User: The target is a cupin from Pseudomonadota.

Target sequence: MNKKMKAFGMDANGRSTWTEVDIPFKEVTALHAETAKQDGGWWGISINQPGEPIGGGPEEMHLTNQPRMVWAMSGHLDNKLQSGEVRRSSMGEGVYVQGLSLHHSSFARSRDPVITLSLTFPGTDKYEFKK

Starting minibinder sequence: MSIDFSGDDAEVKHDEEKGILHIKQGDKEVDVKSPLRAKFESSPNKTKLTFTDSDGITQVFTQFTKDGEKYISYEITR

The predicted pose of the binder on its target:
């Protein structure tokens, strides 16, 4: 069973855009699915207090240099793209960030601290999930 | 305060009774009081992250080393 995760990365014109990534799960049982082994990277934990900017806040765009999967474990994580479009990852939601492609900003918009857990994949561009 | 921890040598412990995450990497160390629904399990060649997402689906990531190479096993359960 495939699971789609919201994502952002670069379109054909070199501008950041919202998209989706398909995670190639294979059903093991009715209640359990898994991917093939993926290339390993490392994980990270980021903690930002309410109102504290992440990477300079909503008005400071920057590039991501590594592909990563990011899950909000507390609070709300907002990502704003060059178009001005913002999407939110609230507690228990994730976003996939493609590497090297992105004029974007990230910021905290919650009363609770924003805690994220990330899994960074190897490479400097899009990581293709192995099937 | 903005704090980032990354890498295989980060240690995470959760005091569920007090709601405190203790995170240590090298000389960097912090206690954070916050609700966090993630479990970290570490051993020399294996680290496992488990949490339940907003749809009630349990996400499980296991990073391990085999023959000097790092891999991630990604699983979900209901």
């Amino acid at each position: 069973m495939n699971k789609k995760m919201k994502a952002f990365g670069m379109d054909a014109n070199g501008r950041s855009t919202w998209t989706e990534v398909d995670i190639p799960f294979k059903e093991v049982t009715a209640l359990h699915a898994e991917t093939a082994k993926q290339d390993g990277g490392w994980w990270g934990i980021s903690i930002n207090q309410p109102g504290e900017p992440i990477g300079g806040g909503p008005e400071e765009m920057h590039l991501t240099n590594q592909p990563r999967m990011v899950w909000a474990m507390s609070g709300h994580l907002d990502n704003k793209l060059q178009s001005g479009e913002v999407r939110r990852s609230s507690m228990g939601e994730g976003v996939y960030v493609q590497g090297l492609s992105l004029h974007h900003s990230s910021f905290a918009r919650s009363r609770d601290p924003v805690i994220t857990l990330s899994l960074t994949f190897p490479g400097t561009d899009k990581y293709e999930f192995k099937k | 305060m903005s704090i980032d921890f990354s890498g295989d040598d980060a240690e995470v412990k959760h005091d569920e009774e007090k709601g405190i995450l203790h995170i240590k990497q090298g000389d960097k160390e912090v206690d954070v009081k916050s609700p966090l629904r993630a479990k970290f399990e570490s051993s020399p060649n294996k680290t496992k992250l488990t949490f339940t997402d907003s749809d009630g689906i349990t996400q499980v990531f296991t990073q391990f080393t085999k023959d000097g190479e790092k891999y991630i096993s990604y699983e979900i359960t209901r």

Reply: All structures and outcomes here are computed predictions, not experimental measurements.

User: Say what the first step, L49R+F64G in the binder, does to the interaction with the target.

Reply: It is predicted to loosen the interaction greatly. In the starting design, our template, Leu49 rests on target Leu117 and Phe64 on target Lys37. The variant cannot be placed reliably, so its contacts are unknown. A charge beside a hydrophobic patch could be costly, as could glycine in a strand. The template stays.

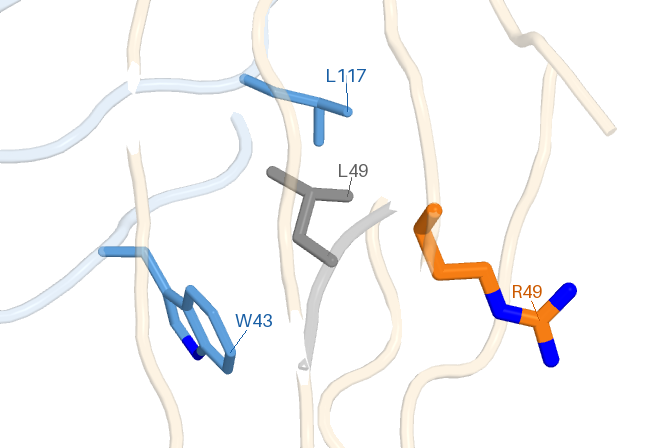
L49R overlaid on the earlier pose near target Trp43 and Leu117, with the old side chain gray, the new one orange and target residues blue. In every panel, a dashed line is a polar contact in that particular model; the text counts only contacts that most of the models share.

User: Rate I3R+V32L: helps, hurts, or neutral?

Reply: Neutral, by prediction. Binder position 3 bonds to target Ile47 through the backbone, which arginine can do as well as isoleucine. Binder Leu32 still meets target Ile47 and also reaches Ile115, without evident benefit. Neither substitution is kept.

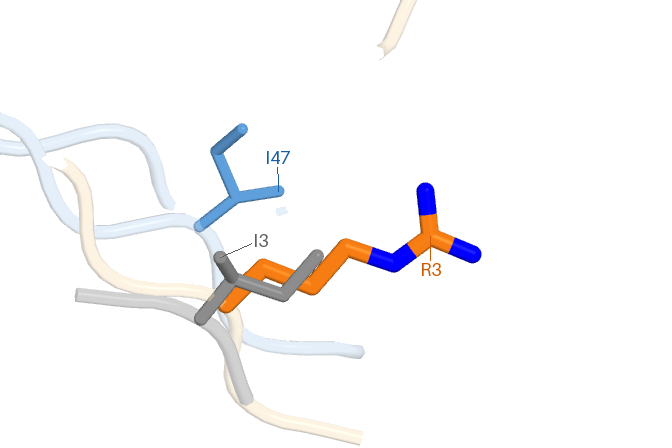
I3R beside target Ile47.

User: In what direction, if any, would Q59S+Y74K move binding?

Reply: Sharply downward in the prediction, so the template stands. Binder Gln59 lies against target Trp71, and binder Tyr74 among target Ile23, Phe25, Thr35 and Met69. No dependable arrangement emerges for the variant, but lysine's charge probably suits that largely nonpolar site poorly.

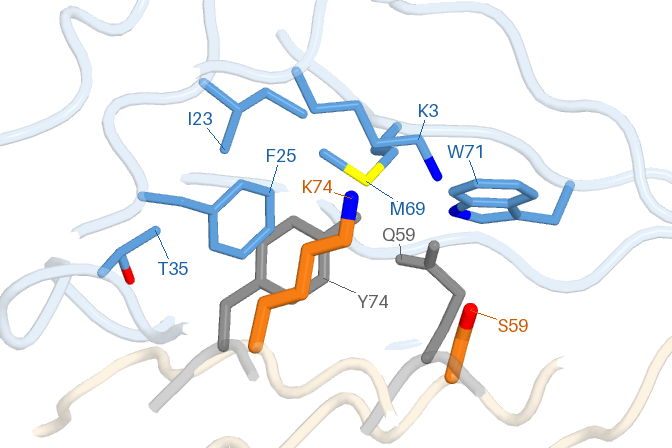
Q59S+Y74K overlaid on the earlier pose, near target Ile23, Phe25, Met69 and Trp71.

User: What does L49Y+K70Q do to the interaction?

Reply: Nothing notable; the modelled interaction holds. Binder Tyr49 retains leucine's contact with target Leu117 and adds packing and a hydrogen bond with target Trp43. Binder Gln70 keeps the backbone bond to target Gly40 but loses lysine's packing there and its bond to Gly41. Gains and losses may cancel, and the template is unchanged.

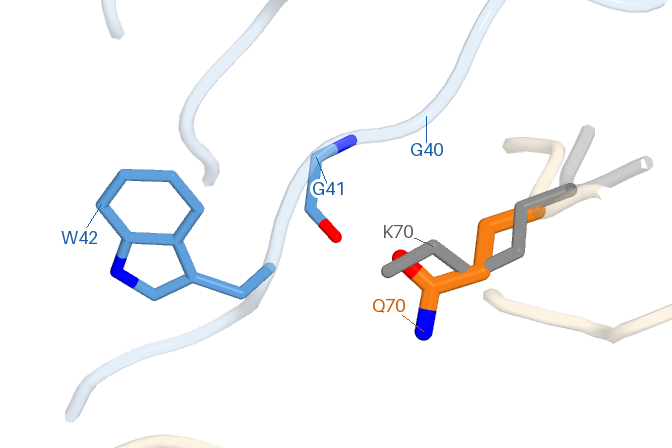
K70Q beside target Gly40, Gly41 and Trp42.

User: Does L36M+Q63E help, hurt, or come out neutral?

Reply: It computes as neutral. Binder Leu36 sits against target Met73, whereas methionine only grazes Met73 and Met91. Binder position 63 trades a hydrogen bond to the target's Gly41 backbone for contact with its Trp43. Neither is carried forward.

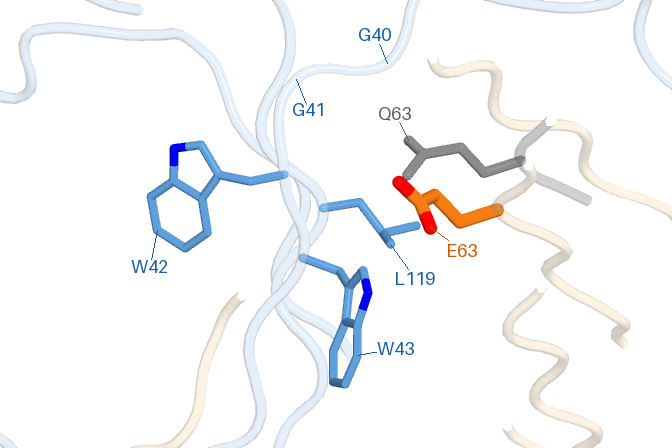
Q63E near target Gly41, Trp43 and Leu119.

User: Which way, if any, would S2N+D53F move binding?

Reply: Upward, by prediction, and this becomes the template. Binder Asp53 gives up a salt bridge to target Lys3, and phenylalanine settles against target Met73, Met91 and Gly92. Methionines make good partners for an aromatic ring, a plausible source of the gain. Meanwhile, binder Asn2 lacks serine's hydrogen bond to target Asn48, and nearby backbone bonds to target Ile47 and Trp43 disappear.

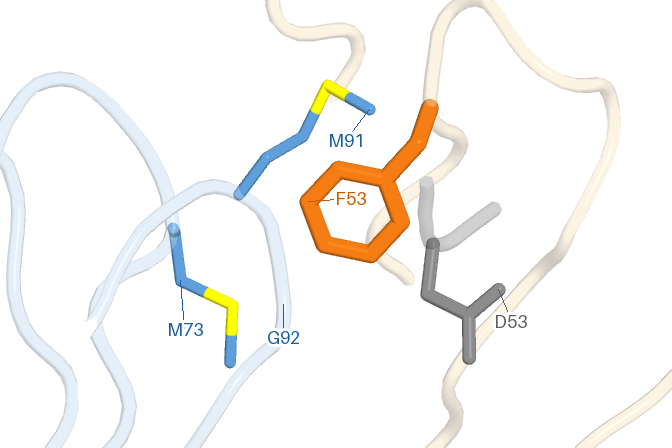
D53F with target Met73, Met91 and Gly92, the old binder overlaid on the new pose.

User: Say what I72S+Y74I does to the interaction.

Reply: It tightens the predicted interaction, and both substitutions join the template. Binder Ser72 loses isoleucine's contact with target Leu119, keeps the backbone bond to target Gln38 and adds hydrogen bonds to the target's Gly40 backbone. Binder Ile74 keeps target Phe25 and the bonds to Thr35, exchanging Trp71 for Met69 and Leu119. The pair may divide the work, with serine satisfying the polar backbone while isoleucine covers the hydrophobic surface.

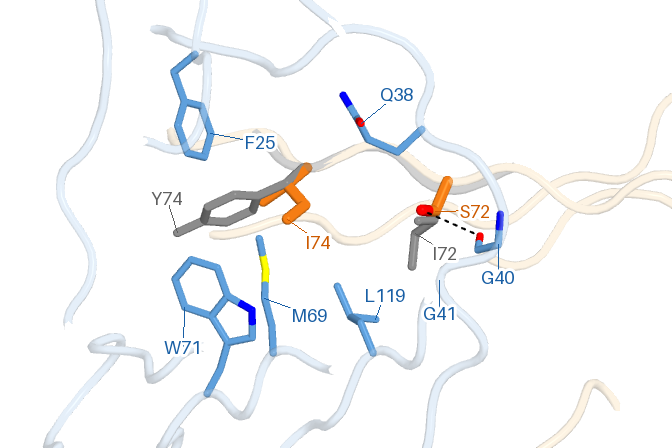
I72S+Y74I among target Phe25, Gln38, Gly40, Met69 and Leu119.

User: Rate K70R+I76V: helps, hurts, or neutral?

Reply: Neutral in the model, so neither is kept. Binder Arg70 reproduces lysine's contacts with target Gly40 and Trp42. Binder Val76 no longer reaches target Lys3 but retains Phe25 and the backbone bond to Ala33. These conservative changes seem to preserve what matters.

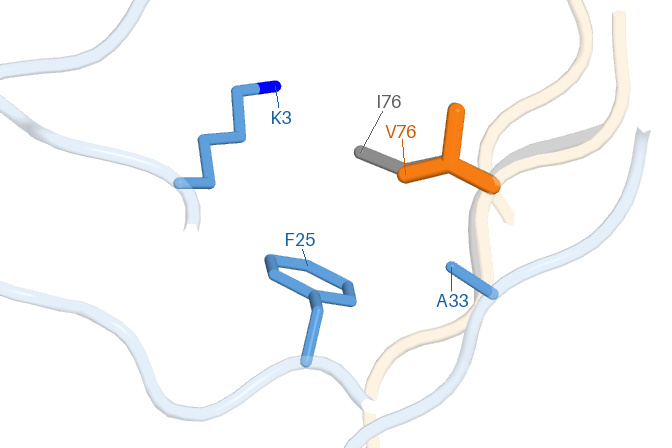
I76V near target Lys3, Phe25 and Ala33.

User: In what direction would S6N+F53N move binding, if at all?

Reply: Downward, as computed, and the template stays. Binder position 6 only brushes target Trp43 and Gly44 either way. Binder Asn53 loses target Met73 and hardly reaches Met91 or Gly92, so removing the ring is the likelier cause.

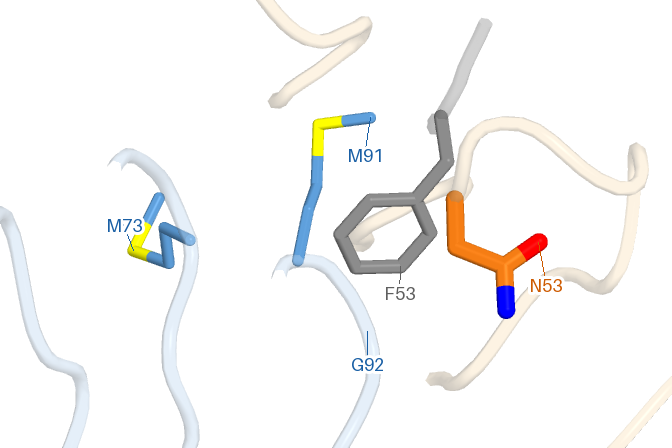
F53N beside target Met73, Met91 and Gly92.

User: What does L36A+F64W do to the interaction?

Reply: It is expected to loosen it. Binder Leu36 touches target Met73 and Ile115, while alanine makes no lasting contact. Binder Trp64 lies on target Lys37 as phenylalanine does. The lost hydrophobic packing may be responsible, though the bulkier ring could contribute. Both are dropped.

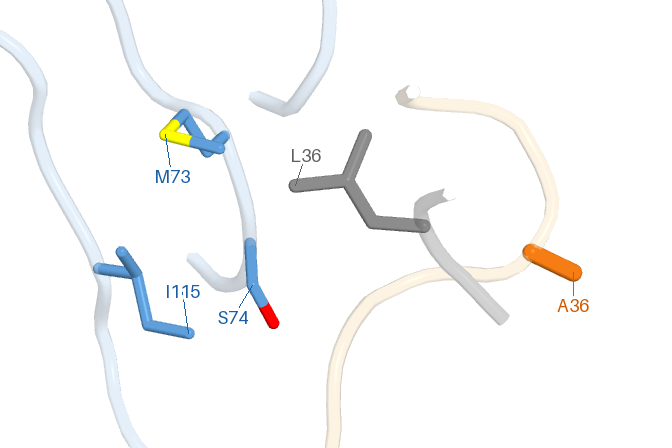
L36A near target Met73, Ser74 and Ile115.

User: Is F5R+V32E helpful, harmful, or neutral?

Reply: Harmful, by prediction, so it is set aside. Binder Arg5 loses phenylalanine's backbone bond to target Ile45, and the strand slips, pairing binder Ile3 with target Ile45 instead of Ile47. Binder Glu32 still meets target Ile47 and Pro113, but those nonpolar partners probably accommodate its charge poorly.

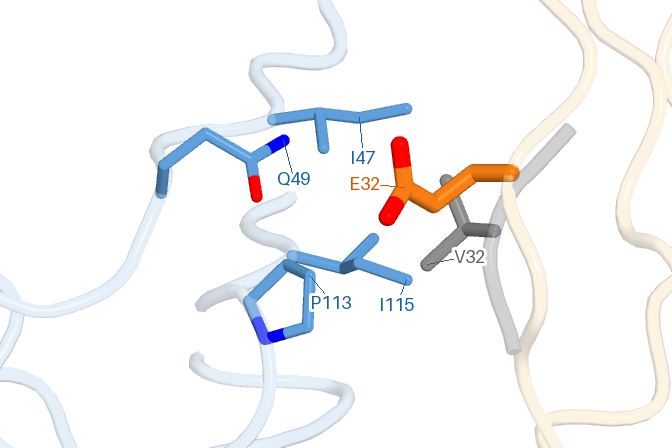
V32E among target Ile47, Gln49, Pro113 and Ile115.

User: Which way, if any, would K33S+L49V move binding?

Reply: Downward in the model, leaving the template in place. Binder position 33 scarcely meets target Pro113 before or after. Binder Leu49 rests on target Trp43, whereas the shorter valine merely skims Leu117, suggesting that reach matters here.

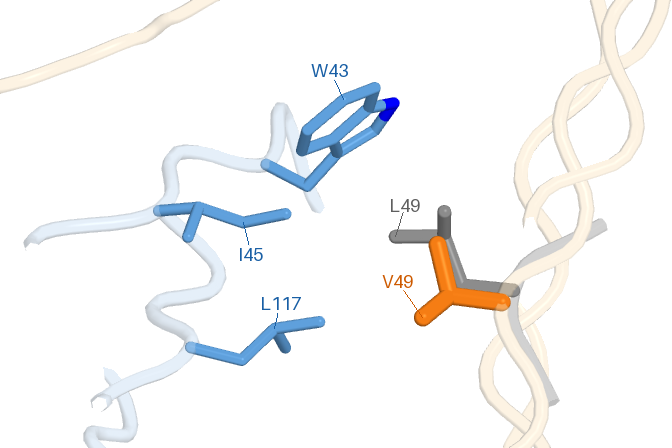
L49V near target Trp43, Ile45 and Leu117.

User: Say what F51L+F53N does to the interaction.

Reply: It loosens the computed interaction and is not kept. Binder Leu51 preserves contact with target Met73, but binder Asn53 holds only target Met91, losing Met73 and Gly92. Binder Gln59 also loses its bond to target Gly92. This again points toward the ring at 53, without isolating it.

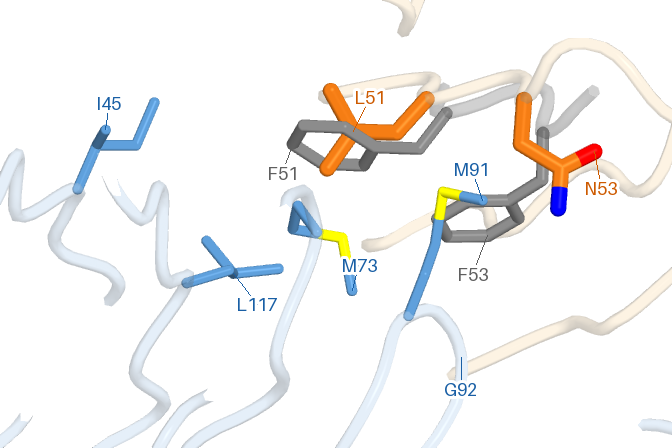
F51L+F53N among target Ile45, Met73, Met91, Gly92 and Leu117.

User: Rate F61Y+T77N: helps, hurts, or neutral?

Reply: Predicted neutral, so the template stands. Binder Tyr61 keeps target Leu119 and trades Trp71, Met73 and Leu117 for Trp43 and a hydrogen bond to the Gly41 backbone, perhaps an even exchange. Binder Asn77 bonds to target His32 as threonine does.

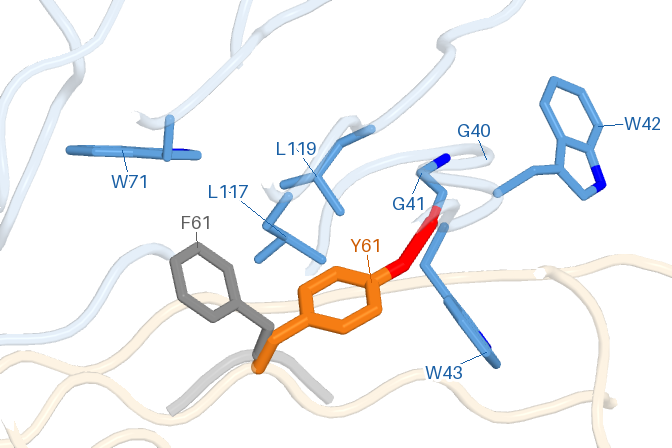
F61Y among target Gly41, Trp43, Trp71, Leu117 and Leu119.

User: In what direction, if any, would L49F+Y71F move binding?

Reply: Downward, according to the prediction, and both are dropped. Binder Phe49 keeps target Trp43 and adds Ile45 and Leu117, while binder Phe71 stays against target Lys37 without the hydroxyl. The contacts do not explain the decline.

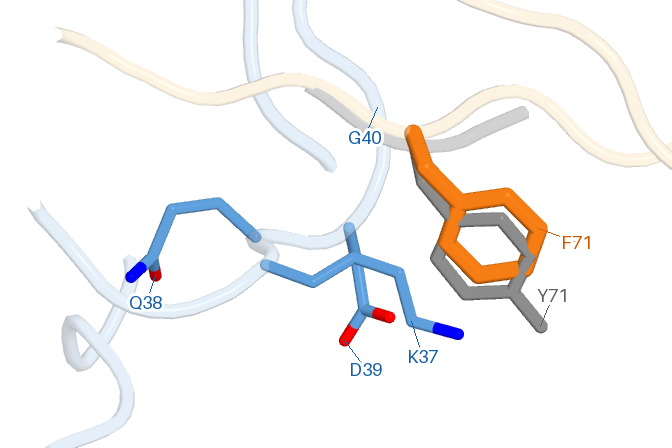
Y71F beside target Lys37, Gln38, Asp39 and Gly40.

User: What does S34M+F51V do to the interaction?

Reply: It is predicted to loosen it, so the template stays. Binder Met34 touches target Ile115 but sacrifices serine's hydrogen bond to target Ser74. Binder Val51 still meets target Met73, with a smaller side chain. The binder's first strand also slips along target Ile45 and Ile47. Any of these could contribute.

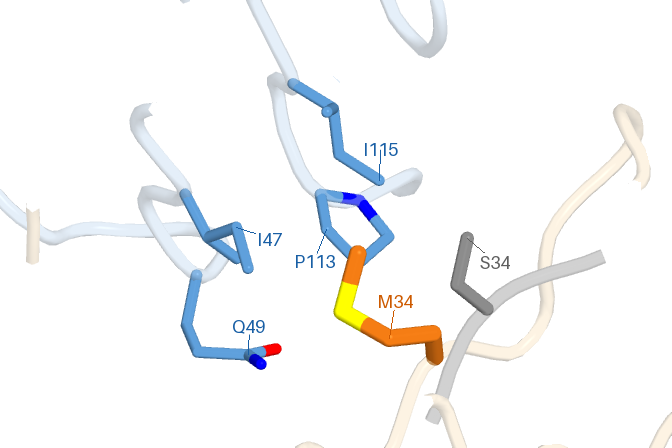
S34M near target Ile47, Pro113 and Ile115, the old binder overlaid on the new pose.

User: Does F64L+K70R help, hurt, or come out neutral?

Reply: Neutral, as modelled, and neither is adopted. Binder Leu64 loses the ring's contact with target Lys37, while binder Arg70 maintains the backbone bond to target Gly40 and packing with Trp42. The ring at 64 appears dispensable, at least in this pairing.

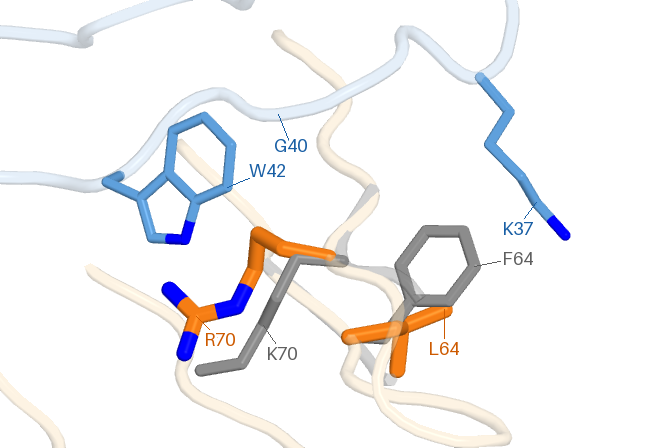
F64L+K70R with target Lys37, Gly40 and Trp42.

User: Which way, if any, would F53D+S72I move binding?

Reply: Downward, by prediction, so the template holds. Both restore starting residues. Binder Asp53 abandons the target's methionine patch without recovering the salt bridge to target Lys3. Binder Ile72 regains target Leu119 but forfeits the hydrogen bonds to Gly40. Either loss could matter.

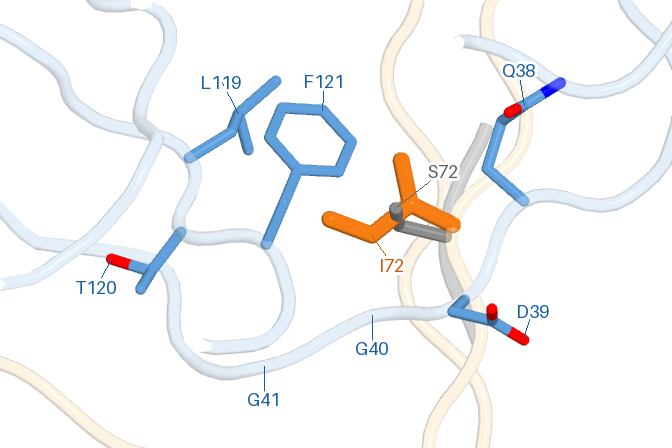
S72I near target Gln38, Gly40, Leu119 and Phe121.

User: Say what D4S+Q59M does to the interaction.

Reply: It tightens the predicted interaction and becomes the template. Binder Ser4 touches target Ser46 without aspartate's hydrogen bond. Binder Met59 gives up glutamine's bond to target Gly92, keeps Trp71 and adds Met73. Nearby, binder Phe51 gains target Ile45 and Leu117, while binder Phe61 leaves target Trp71 and Leu117. A better hydrophobic fit may outweigh the lost bonds, though neither substitution is tested alone.

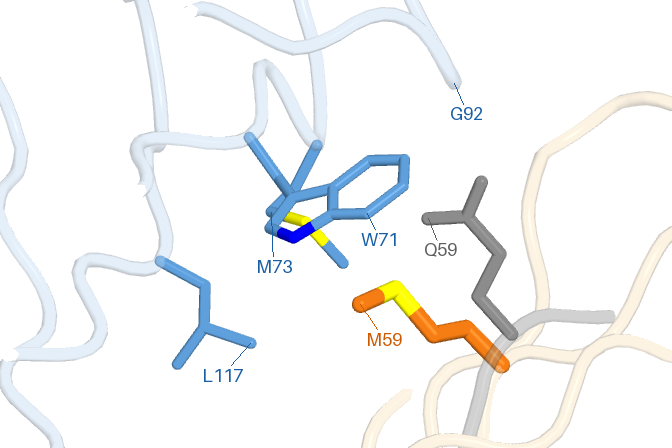
Q59M among target Trp71, Met73, Gly92 and Leu117.

User: Which design is best overall?

Reply: The one carrying S2N+D4S+D53F+Q59M+I72S+Y74I. It is predicted to be far better than the start, with a confidently modelled interface.

Final sequence: MNISFSGDDAEVKHDEEKGILHIKQGDKEVDVKSPLRAKFESSPNKTKLTFTFSDGITMVFTQFTKDGEKYSSIEITR

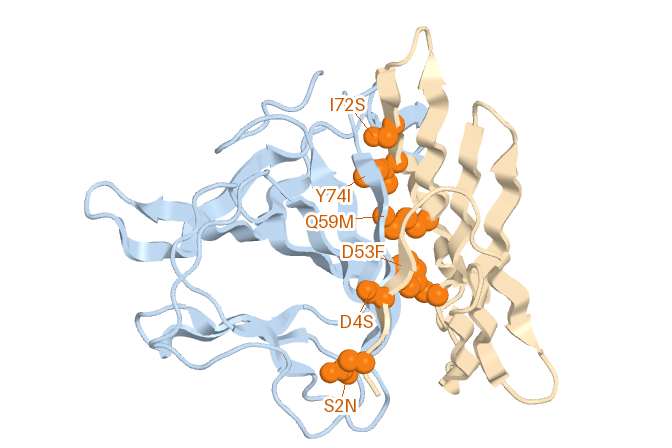
The final complex, with the target pale blue, the binder pale orange and side chains that differ from the start as orange spheres.

User: What does this target want from a binder?

Reply: The predictions favor a hydrophobic center flanked by backbone pairing, although the paired substitutions make individual preferences inferences. Binder Ile3 and Phe5 pair with target Ile47 and Ile45, while the binder's even positions from 70 to 78 pair along target Gly40 to Leu31.

In the center, they favor an aromatic ring at binder 53 for target Met73 and Met91, methionine at 59 for target Trp71 and Met73, and isoleucine at 74 for target Phe25, Met69 and Leu119. Binder Leu36, Leu49, Phe51 and Phe61 complete that surface, with tyrosine tolerated at 49 and 61. Small hydrogen-bonding side chains suit binder 34 and 72, facing target Ser74 and Gly40.

They disfavor designs with charges at binder 5, 32, 49 or 74, polar residues at 53, or shorter side chains at 36, 49 or 51. Extra contact alone is no guarantee: the design with Phe49 touches more of the target yet is predicted to fare worse.